# A nanobody against an EF-Tu-like domain

A tyrosine, lying between an aspartate and a phenylalanine on a β-strand, marks the site considered here. It belongs to a translation elongation factor EFTu-like domain-containing protein, possibly represented by just one domain.

Target: MPEEKIGSVFDYFAKIGVAAVRIEEGTLRVGDTIHIKGHTTDFTQQVTSMQIEKQPVEEAKPGDEVGIKVEDRVRRGDKVYKVIE

Starting nanobody: QVQLVESGGGLVQTGGSLRLSCAASGRTSSISAVGWFRQAPGKEREFVSSILWTLGDTFYANSVKGRFTISRDNAKNTVYLQMNSLKAEDTAVYYCAATVRFGADIDDLSEYSYWGQGTQVTVSS

Here is the predicted structure of the unmutated complex.
Amino acid sequence: MPEEKIGSVFDYFAKIGVAAVRIEEGTLRVGDTIHIKGHTTDFTQQVTSMQIEKQPVEEAKPGDEVGIKVEDRVRRGDKVYKVIE
Amino acid sequence: QVQLVESGGGLVQTGGSLRLSCAASGRTSSISAVGWFRQAPGKEREFVSSILWTLGDTFYANSVKGRFTISRDNAKNTVYLQMNSLKAEDTAVYYCAATVRFGADIDDLSEYSYWGQGTQVTVSS
Repeated sequence: MPEEKIGSVFDYFAKIGVAAVRIEEGTLRVGDTIHIKGHTTDFTQQVTSMQIEKQPVEEAKPGDEVGIKVEDRVRRGDKVYKVIE
Repeated sequence: QVQLVESGGGLVQTGGSLRLSCAASGRTSSISAVGWFRQAPGKEREFVSSILWTLGDTFYANSVKGRFTISRDNAKNTVYLQMNSLKAEDTAVYYCAATVRFGADIDDLSEYSYWGQGTQVTVSS
């Protein structure tokens, strides 16, 4: 499956299951499929919600720092790819 | 590498309000979360409230929900605690703290490595 790197993880909050992701390239939307990959991390999920500064957003662009609900633990520096269909 | 300075404590009557400030300096980009903790005479230090540095999500101990509000000024590296409807049991030294740990448990004081000096809040009847 083709994938486009869109950003990386810079923090994680286990109590609420949220990764903090910095968007560096492309555009991410709610409903997109993302692949999160790092040294100990490799999984794919849909983006079910995103927040910027506690505000729900539909779309995130380069420069945005977004909270994304994640299905599994992530680590600092894990890469986030958008799966292209 | 992070310094924290609290201010805004004082004497206030029951039902009153105070606003505490926590000014952060140094390597503030490394901060994951800032929390407020308090210690009453003869008691252990306890969690009051915390805020995620970048994402802005807020958390509260049950004893202060609906009365206290934590916030952050994005431009000033300053975190505030607005305390309303104050009660005698809110009397304590209030500490601001920061964690730089990835994935920290934001209501657990053992996760916080940087602490301010404390500011006294006294609620009189």

Numbering runs sequentially along each chain and follows no antibody scheme. All structures are models, and computation rather than experiment decides whether an edit strengthens, weakens or maintains binding.

The binder initially meets target Tyr12 and its neighbours through CDR3, while CDR2 reaches target Phe10, Phe13 and Ala20. Edits always refer to the binder, and each variant is built from, and compared with, the best design so far.

## The aromatic strand and its neighbours

Asp57→Gln/Phe102→Asp ranks far lower and yields no reliable model of the complex. Binder Asp57, in CDR2, only grazes the target, whereas Phe102, in CDR3, lies against target Val9 to Tyr12 and Val74 to Arg76. Exchanging that ring for a small charged group is the likelier cause.

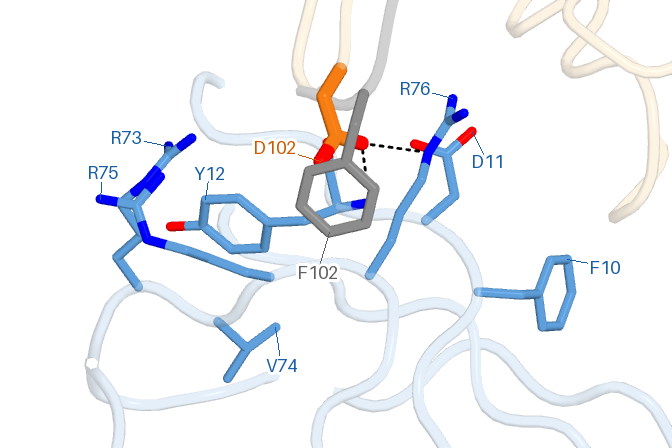
Phe102→Asp near target Asp11, Tyr12 and Arg76, with the old side chain gray, the new one orange and target residues blue. Throughout, dashed lines are the polar contacts of just the one model drawn; only those that persist from model to model count as bonds in the text.

Leu52→Val/Ile106→Val is predicted to be severely damaging. Binder Leu52 rests on target Phe13, which Ile106 brushes from CDR3. Shortening both may leave that ring poorly covered.

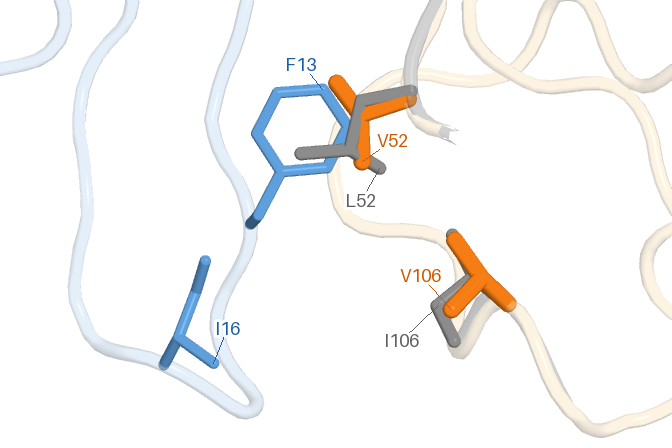
Leu52→Val/Ile106→Val on the earlier pose, near target Phe13 and Ile16.

Gly56→Gln/Phe102→Gly/Gly103→Trp also ranks far lower. Binder Gly56 is peripheral, but the other edits remove the Phe102 ring and add bulk where the Gly103 backbone hydrogen-bonds to target Asp11 and Tyr12. Either could unseat CDR3.

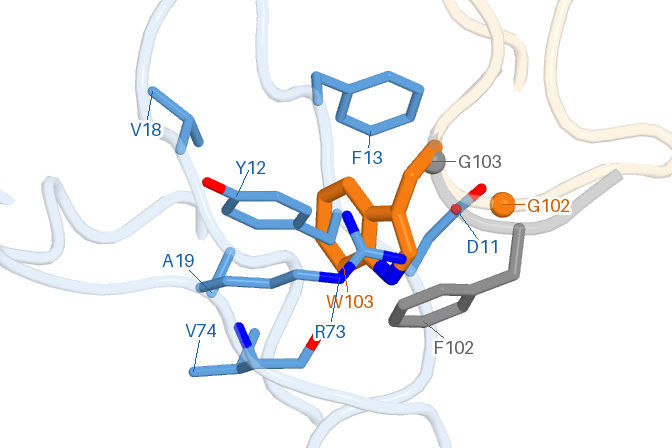
Phe102→Gly/Gly103→Trp on the earlier pose, near target Asp11, Tyr12 and Phe13.

With Thr58→Ile/Phe102→Met, the ranking falls steeply. Binder Thr58 hardly reaches target Lys54, so suspicion rests on methionine, which is hydrophobic but lacks the flat face of phenylalanine.

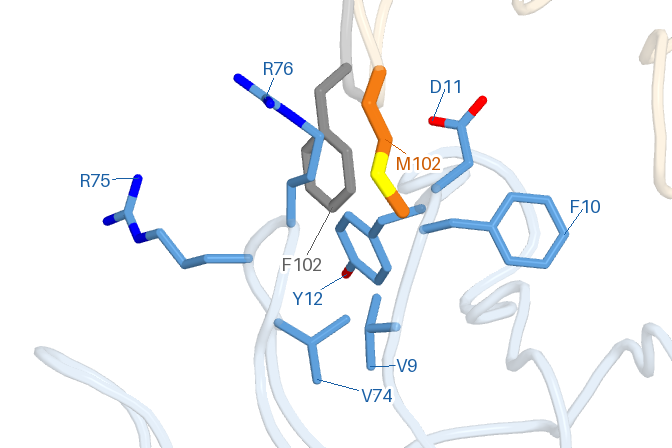
Phe102→Met on the earlier pose, near target Tyr12, Val74 and Arg76.

## The lysines and the CDR2 face

Asp57→Lys/Asp107→Glu is predicted to be highly damaging. The first edit brings positive charge near target Lys54, and the second lengthens a CDR3 side chain that forms a salt bridge with target Lys15. Repulsion is plausible, but no credible pose remains to confirm it.

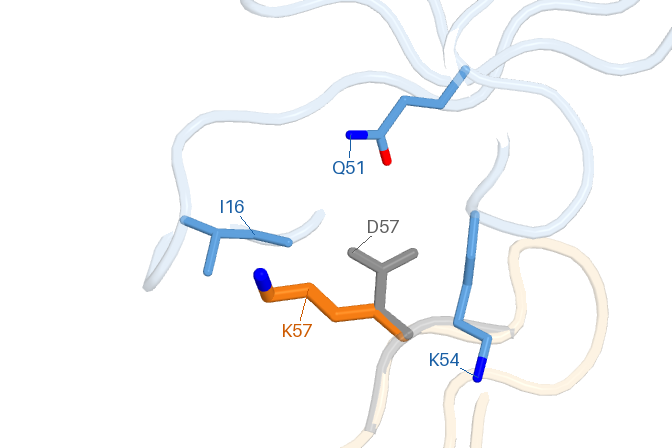
Asp57→Lys on the earlier pose, near target Ile16, Gln51 and Lys54.

Leu55→Asp, made alone, ranks far lower. Binder Leu55 fits against target Phe13, Ala20 and Gly67, and its backbone pairs with that of target Lys54. A carboxylate would probably shed water here without finding a compensating partner.

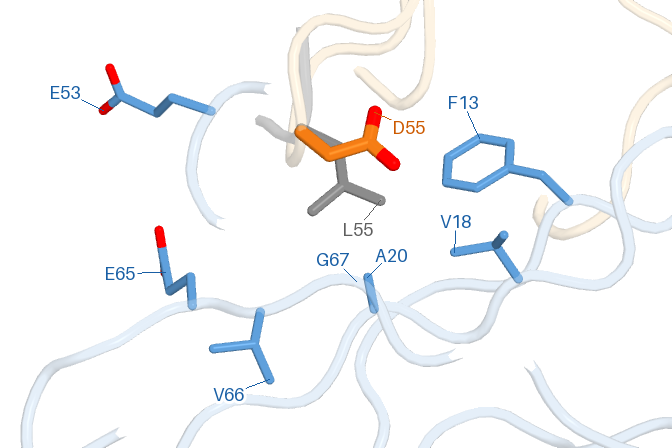
Leu55→Asp on the earlier pose, near target Phe13, Ala20 and Gly67.

For Leu52→Trp/Leu55→Tyr/Gly103→Phe, the prediction is again very damaging. Large rings replace both leucines beside target Phe13 and the glycine beside target Tyr12. Crowding may explain why the complex cannot be modelled convincingly.

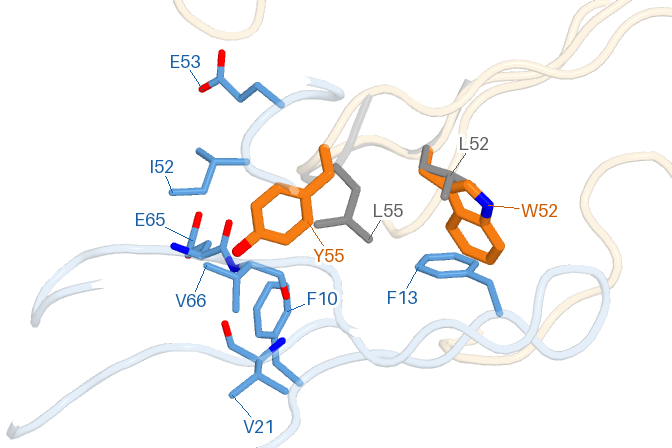
Leu55→Tyr/Leu52→Trp on the earlier pose, near target Phe10, Phe13 and Glu65.

Gly56→Tyr/Phe59→Asp/Arg101→Lys ranks lower, though it keeps a pose. Binder Tyr56 gains contact with target Glu53, Asp107 settles against target Lys15, and position 101 still only skims target Asp11. However, Asp59 gives up the phenylalanine's contact with target Ile16, a hydrophobic loss that may outweigh the gains.

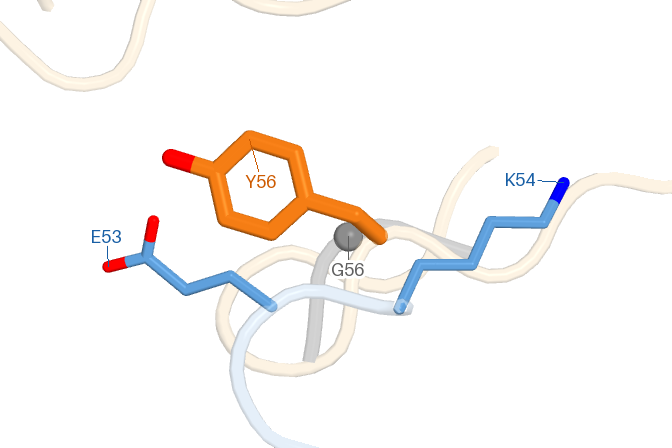
Gly56→Tyr near target Glu53 and Lys54.

Phe102→Met by itself is predicted to be severely damaging, so it suffices to explain the earlier result with Thr58→Ile. A flexible chain apparently cannot replace the ring between target Tyr12 and Arg76. The starting sequence remains the best design so far.

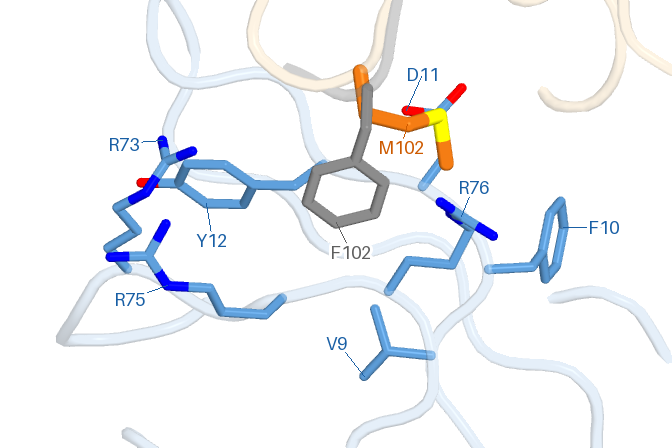
Phe102→Met on the earlier pose, near target Tyr12, Arg75 and Arg76.

## The rim and the centre of the site

Thr54→Ile/Asp107→Trp ranks higher, and both edits are carried forward. Binder Ile54 meets target Phe10 and Glu65 as threonine did, but with a wholly nonpolar side chain. Trp107 trades the salt bridge for packing against target Lys15 and Ile16.

Nearby, binder Asp105 closes against target Lys15, and Ile106 against target Phe13. Binder Leu55 leaves that ring, and hydrogen bonds from Asn74 to target Glu53 and from Gly103 to target Asp11 disappear. Added nonpolar burial may repay these losses, although neither edit can be credited alone.

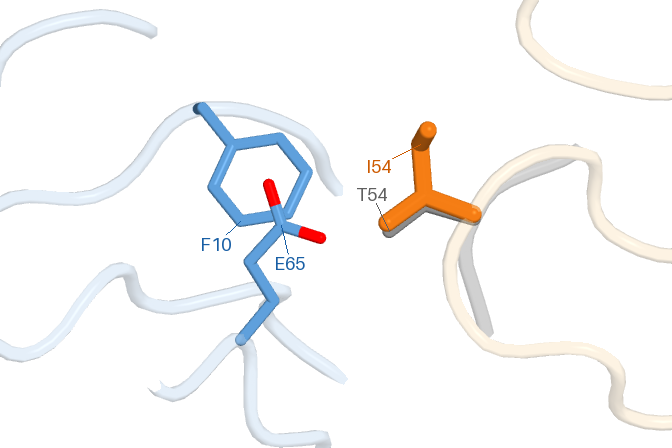
Thr54→Ile near target Phe10 and Glu65.

Gly56→Leu/Phe102→His/Gly103→Phe ranks far lower. Binder position 56 lies at the rim, whereas histidine puts a smaller, more polar ring at the centre and Phe103 may crowd the backbone pairing with target Tyr12. The CDR3 edits are the stronger suspects.

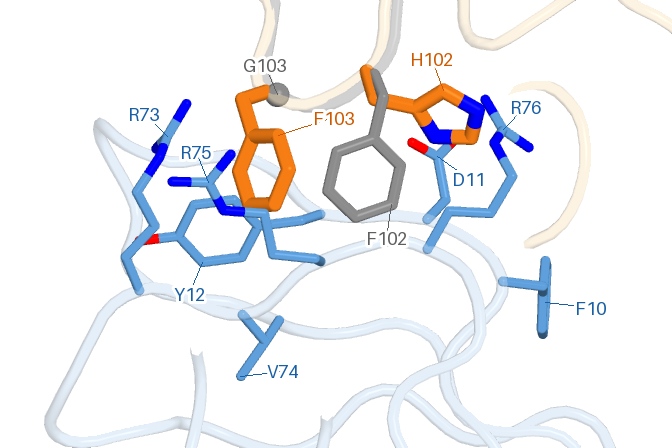
Phe102→His/Gly103→Phe on the earlier pose, near target Asp11, Tyr12 and Arg76.

Arg101→Pro/Phe102→Ile/Trp107→Val is likewise predicted to be very damaging. Proline constrains CDR3, isoleucine removes its central ring, and valine offers target Lys15 and Ile16 much less surface. Their separate effects cannot be distinguished.

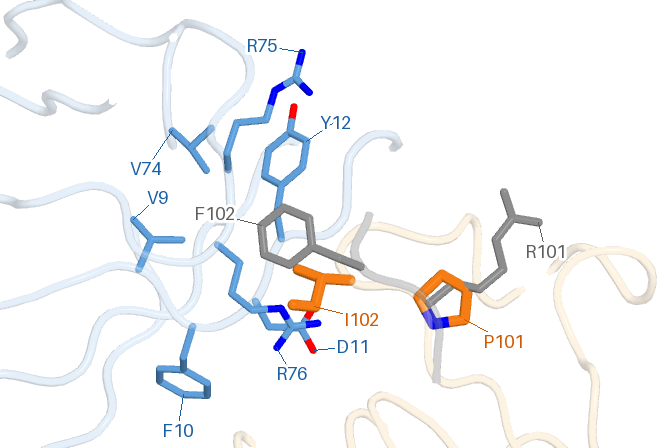
Phe102→Ile/Arg101→Pro on the earlier pose, near target Asp11, Tyr12 and Arg76.

Gly56→Leu alone is predicted to be advantageous and joins the best design so far. Where glycine scarcely met target Lys54, leucine lies against target Glu53, presumably using its aliphatic portion. This also points to the CDR3 edits as the problem when they accompanied Leu56.

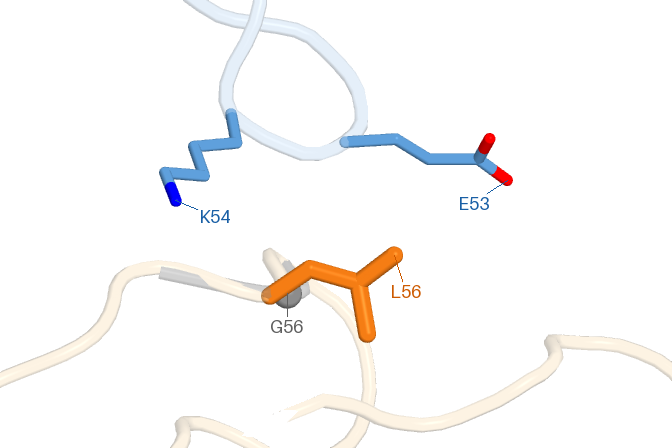
Gly56→Leu near target Glu53 and Lys54.

## The CDR2 and CDR3 loops around Phe13

Leu52→Met/Leu56→Gly/Gly103→Asn ranks far lower, with no dependable pose. It alters the binder's packing on target Phe13, surrenders the new contact with target Glu53, and adds a side chain beside target Tyr12. This variant alone cannot assign the blame.

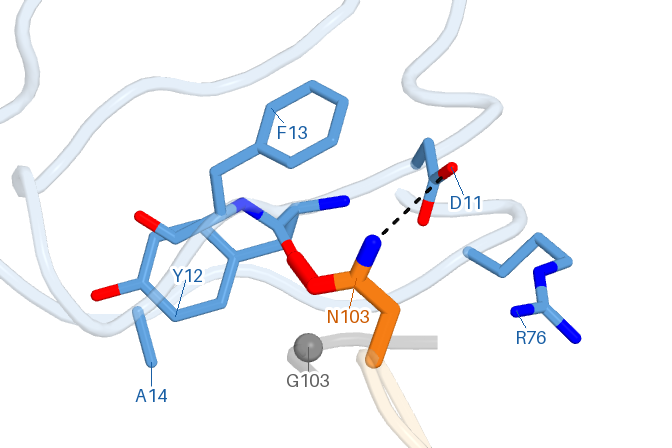
Gly103→Asn near target Asp11, Tyr12, Phe13 and Ala14.

Arg101→Tyr is predicted to be highly damaging. Binder Arg101 has only a marginal contact with target Asp11, so the contacts do not explain the result. It may help shape CDR3.

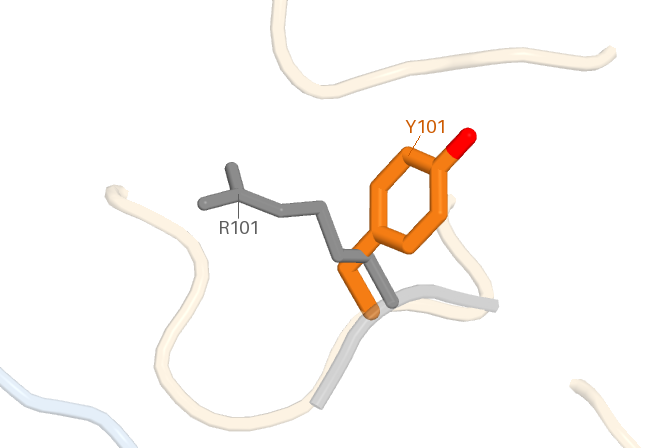
Arg101→Tyr on the earlier pose, with no target residue close enough to be drawn.

Gly103→Lys ranks far lower as well. The binder's backbone pairs with target Tyr12 here, and a long, positively charged side chain may be hard to accommodate without breaking that pairing.

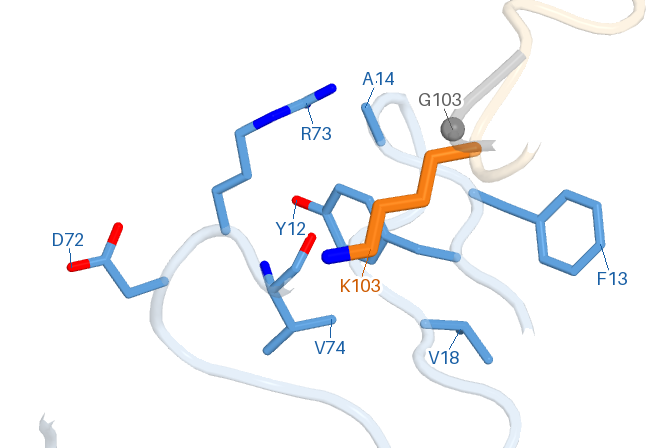
Gly103→Lys on the earlier pose, near target Tyr12, Phe13 and Ala14.

The conservative Leu55→Val is predicted to be severely damaging. Binder Leu55 now sits against target Ala20, Val66 and Gly67. Valine, shorter and branched closer to the backbone, may fail to reach them or may disturb the hydrogen bond to target Lys54.

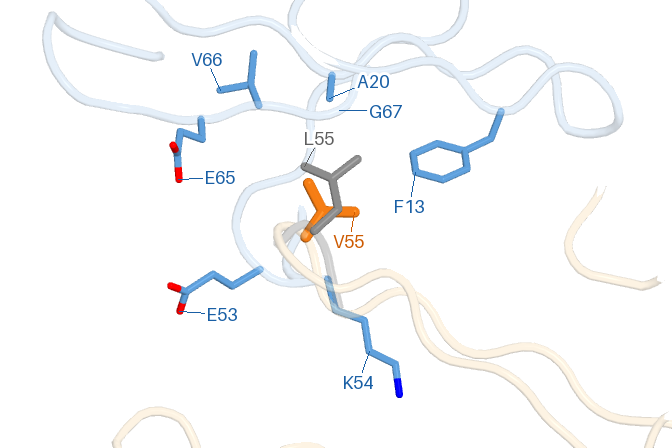
Leu55→Val on the earlier pose, near target Ala20, Val66 and Gly67.

Ser32→Ala/Leu55→Val also ranks far lower. Alanine removes the CDR1 hydroxyl that hydrogen-bonds to target Asp11, but the valine edit is already sufficient, leaving the value of binder Ser32 unresolved.

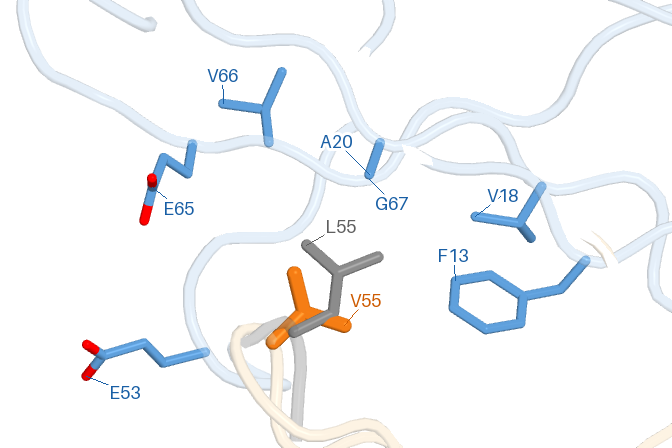
Leu55→Val on the earlier pose, near target Phe13, Ala20 and Gly67.

Ile54→Val/Asp57→Asn/Gly103→Asn ranks higher, and all three edits are kept. Binder Val54 preserves contact with target Phe10 and Glu65, Asn57 stays peripheral, and Trp107 loses contact with target Ile16. Binder Asn103 retains the backbone pairing with target Tyr12, packs against that residue, regains the backbone hydrogen bond to target Asp11, and adds a bond to the backbone of target Ala14.

These contacts suggest that Asn103 drives the gain, though it is never tested alone. They also suggest that its earlier poor showing arose from Leu52→Met or Leu56→Gly.

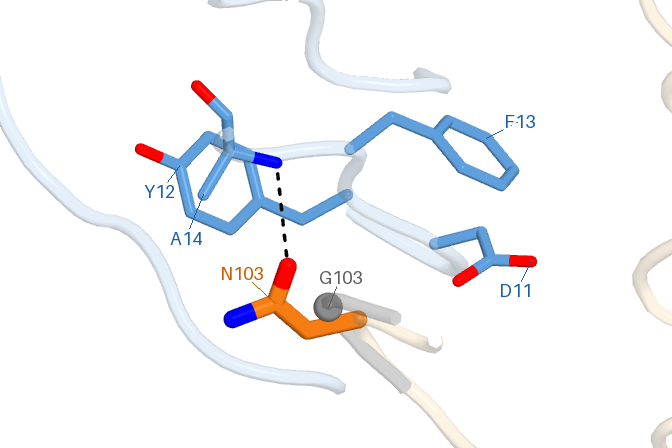
Gly103→Asn near target Asp11, Tyr12, Phe13 and Ala14.

## The assembled interface

That last variant is the best overall. It ranks far higher than the start and has a confidently predicted interface, carrying Thr54→Val/Gly56→Leu/Asp57→Asn/Gly103→Asn/Asp107→Trp.

Final nanobody: QVQLVESGGGLVQTGGSLRLSCAASGRTSSISAVGWFRQAPGKEREFVSSILWVLLNTFYANSVKGRFTISRDNAKNTVYLQMNSLKAEDTAVYYCAATVRFNADIWDLSEYSYWGQGTQVTVSS

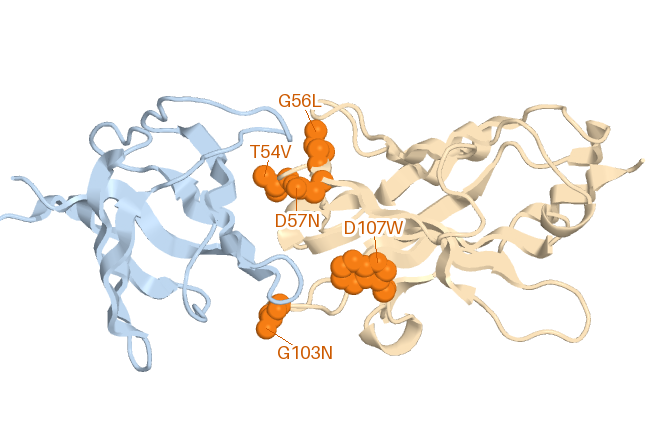
The final complex, with the target pale blue, the binder pale orange and side chains that differ from the start as orange spheres.

## What the target asks of a binder

The predictions favor two hydrophobic anchors: binder Phe102 between target Tyr12 and Arg76, and binder Leu55 against target Ala20, Val66 and Gly67. Shape appears to matter, since even methionine at 102 or valine at 55 is predicted to be damaging. Beside the ring, position 103 suits a compact asparagine that can hydrogen-bond to the target's backbone.

Around these anchors, the favored design covers target Phe13 with Leu52 and Ile106, target Ile16 with Phe59, and target Phe10 with a branched nonpolar residue at 54. Charged target residues also offer packing surfaces: binder Leu56 lies on Glu53, and Trp107 on Lys15, whose salt bridge comes from binder Asp105. Of these surrounding choices, only Leu56 is tested in isolation.

The predictions argue against replacing either anchor, against aspartate at 55, lysine at 103 and tyrosine at 101, and, less certainly because other edits accompany them, against aromatic rings at 103 or shorter side chains over target Phe13.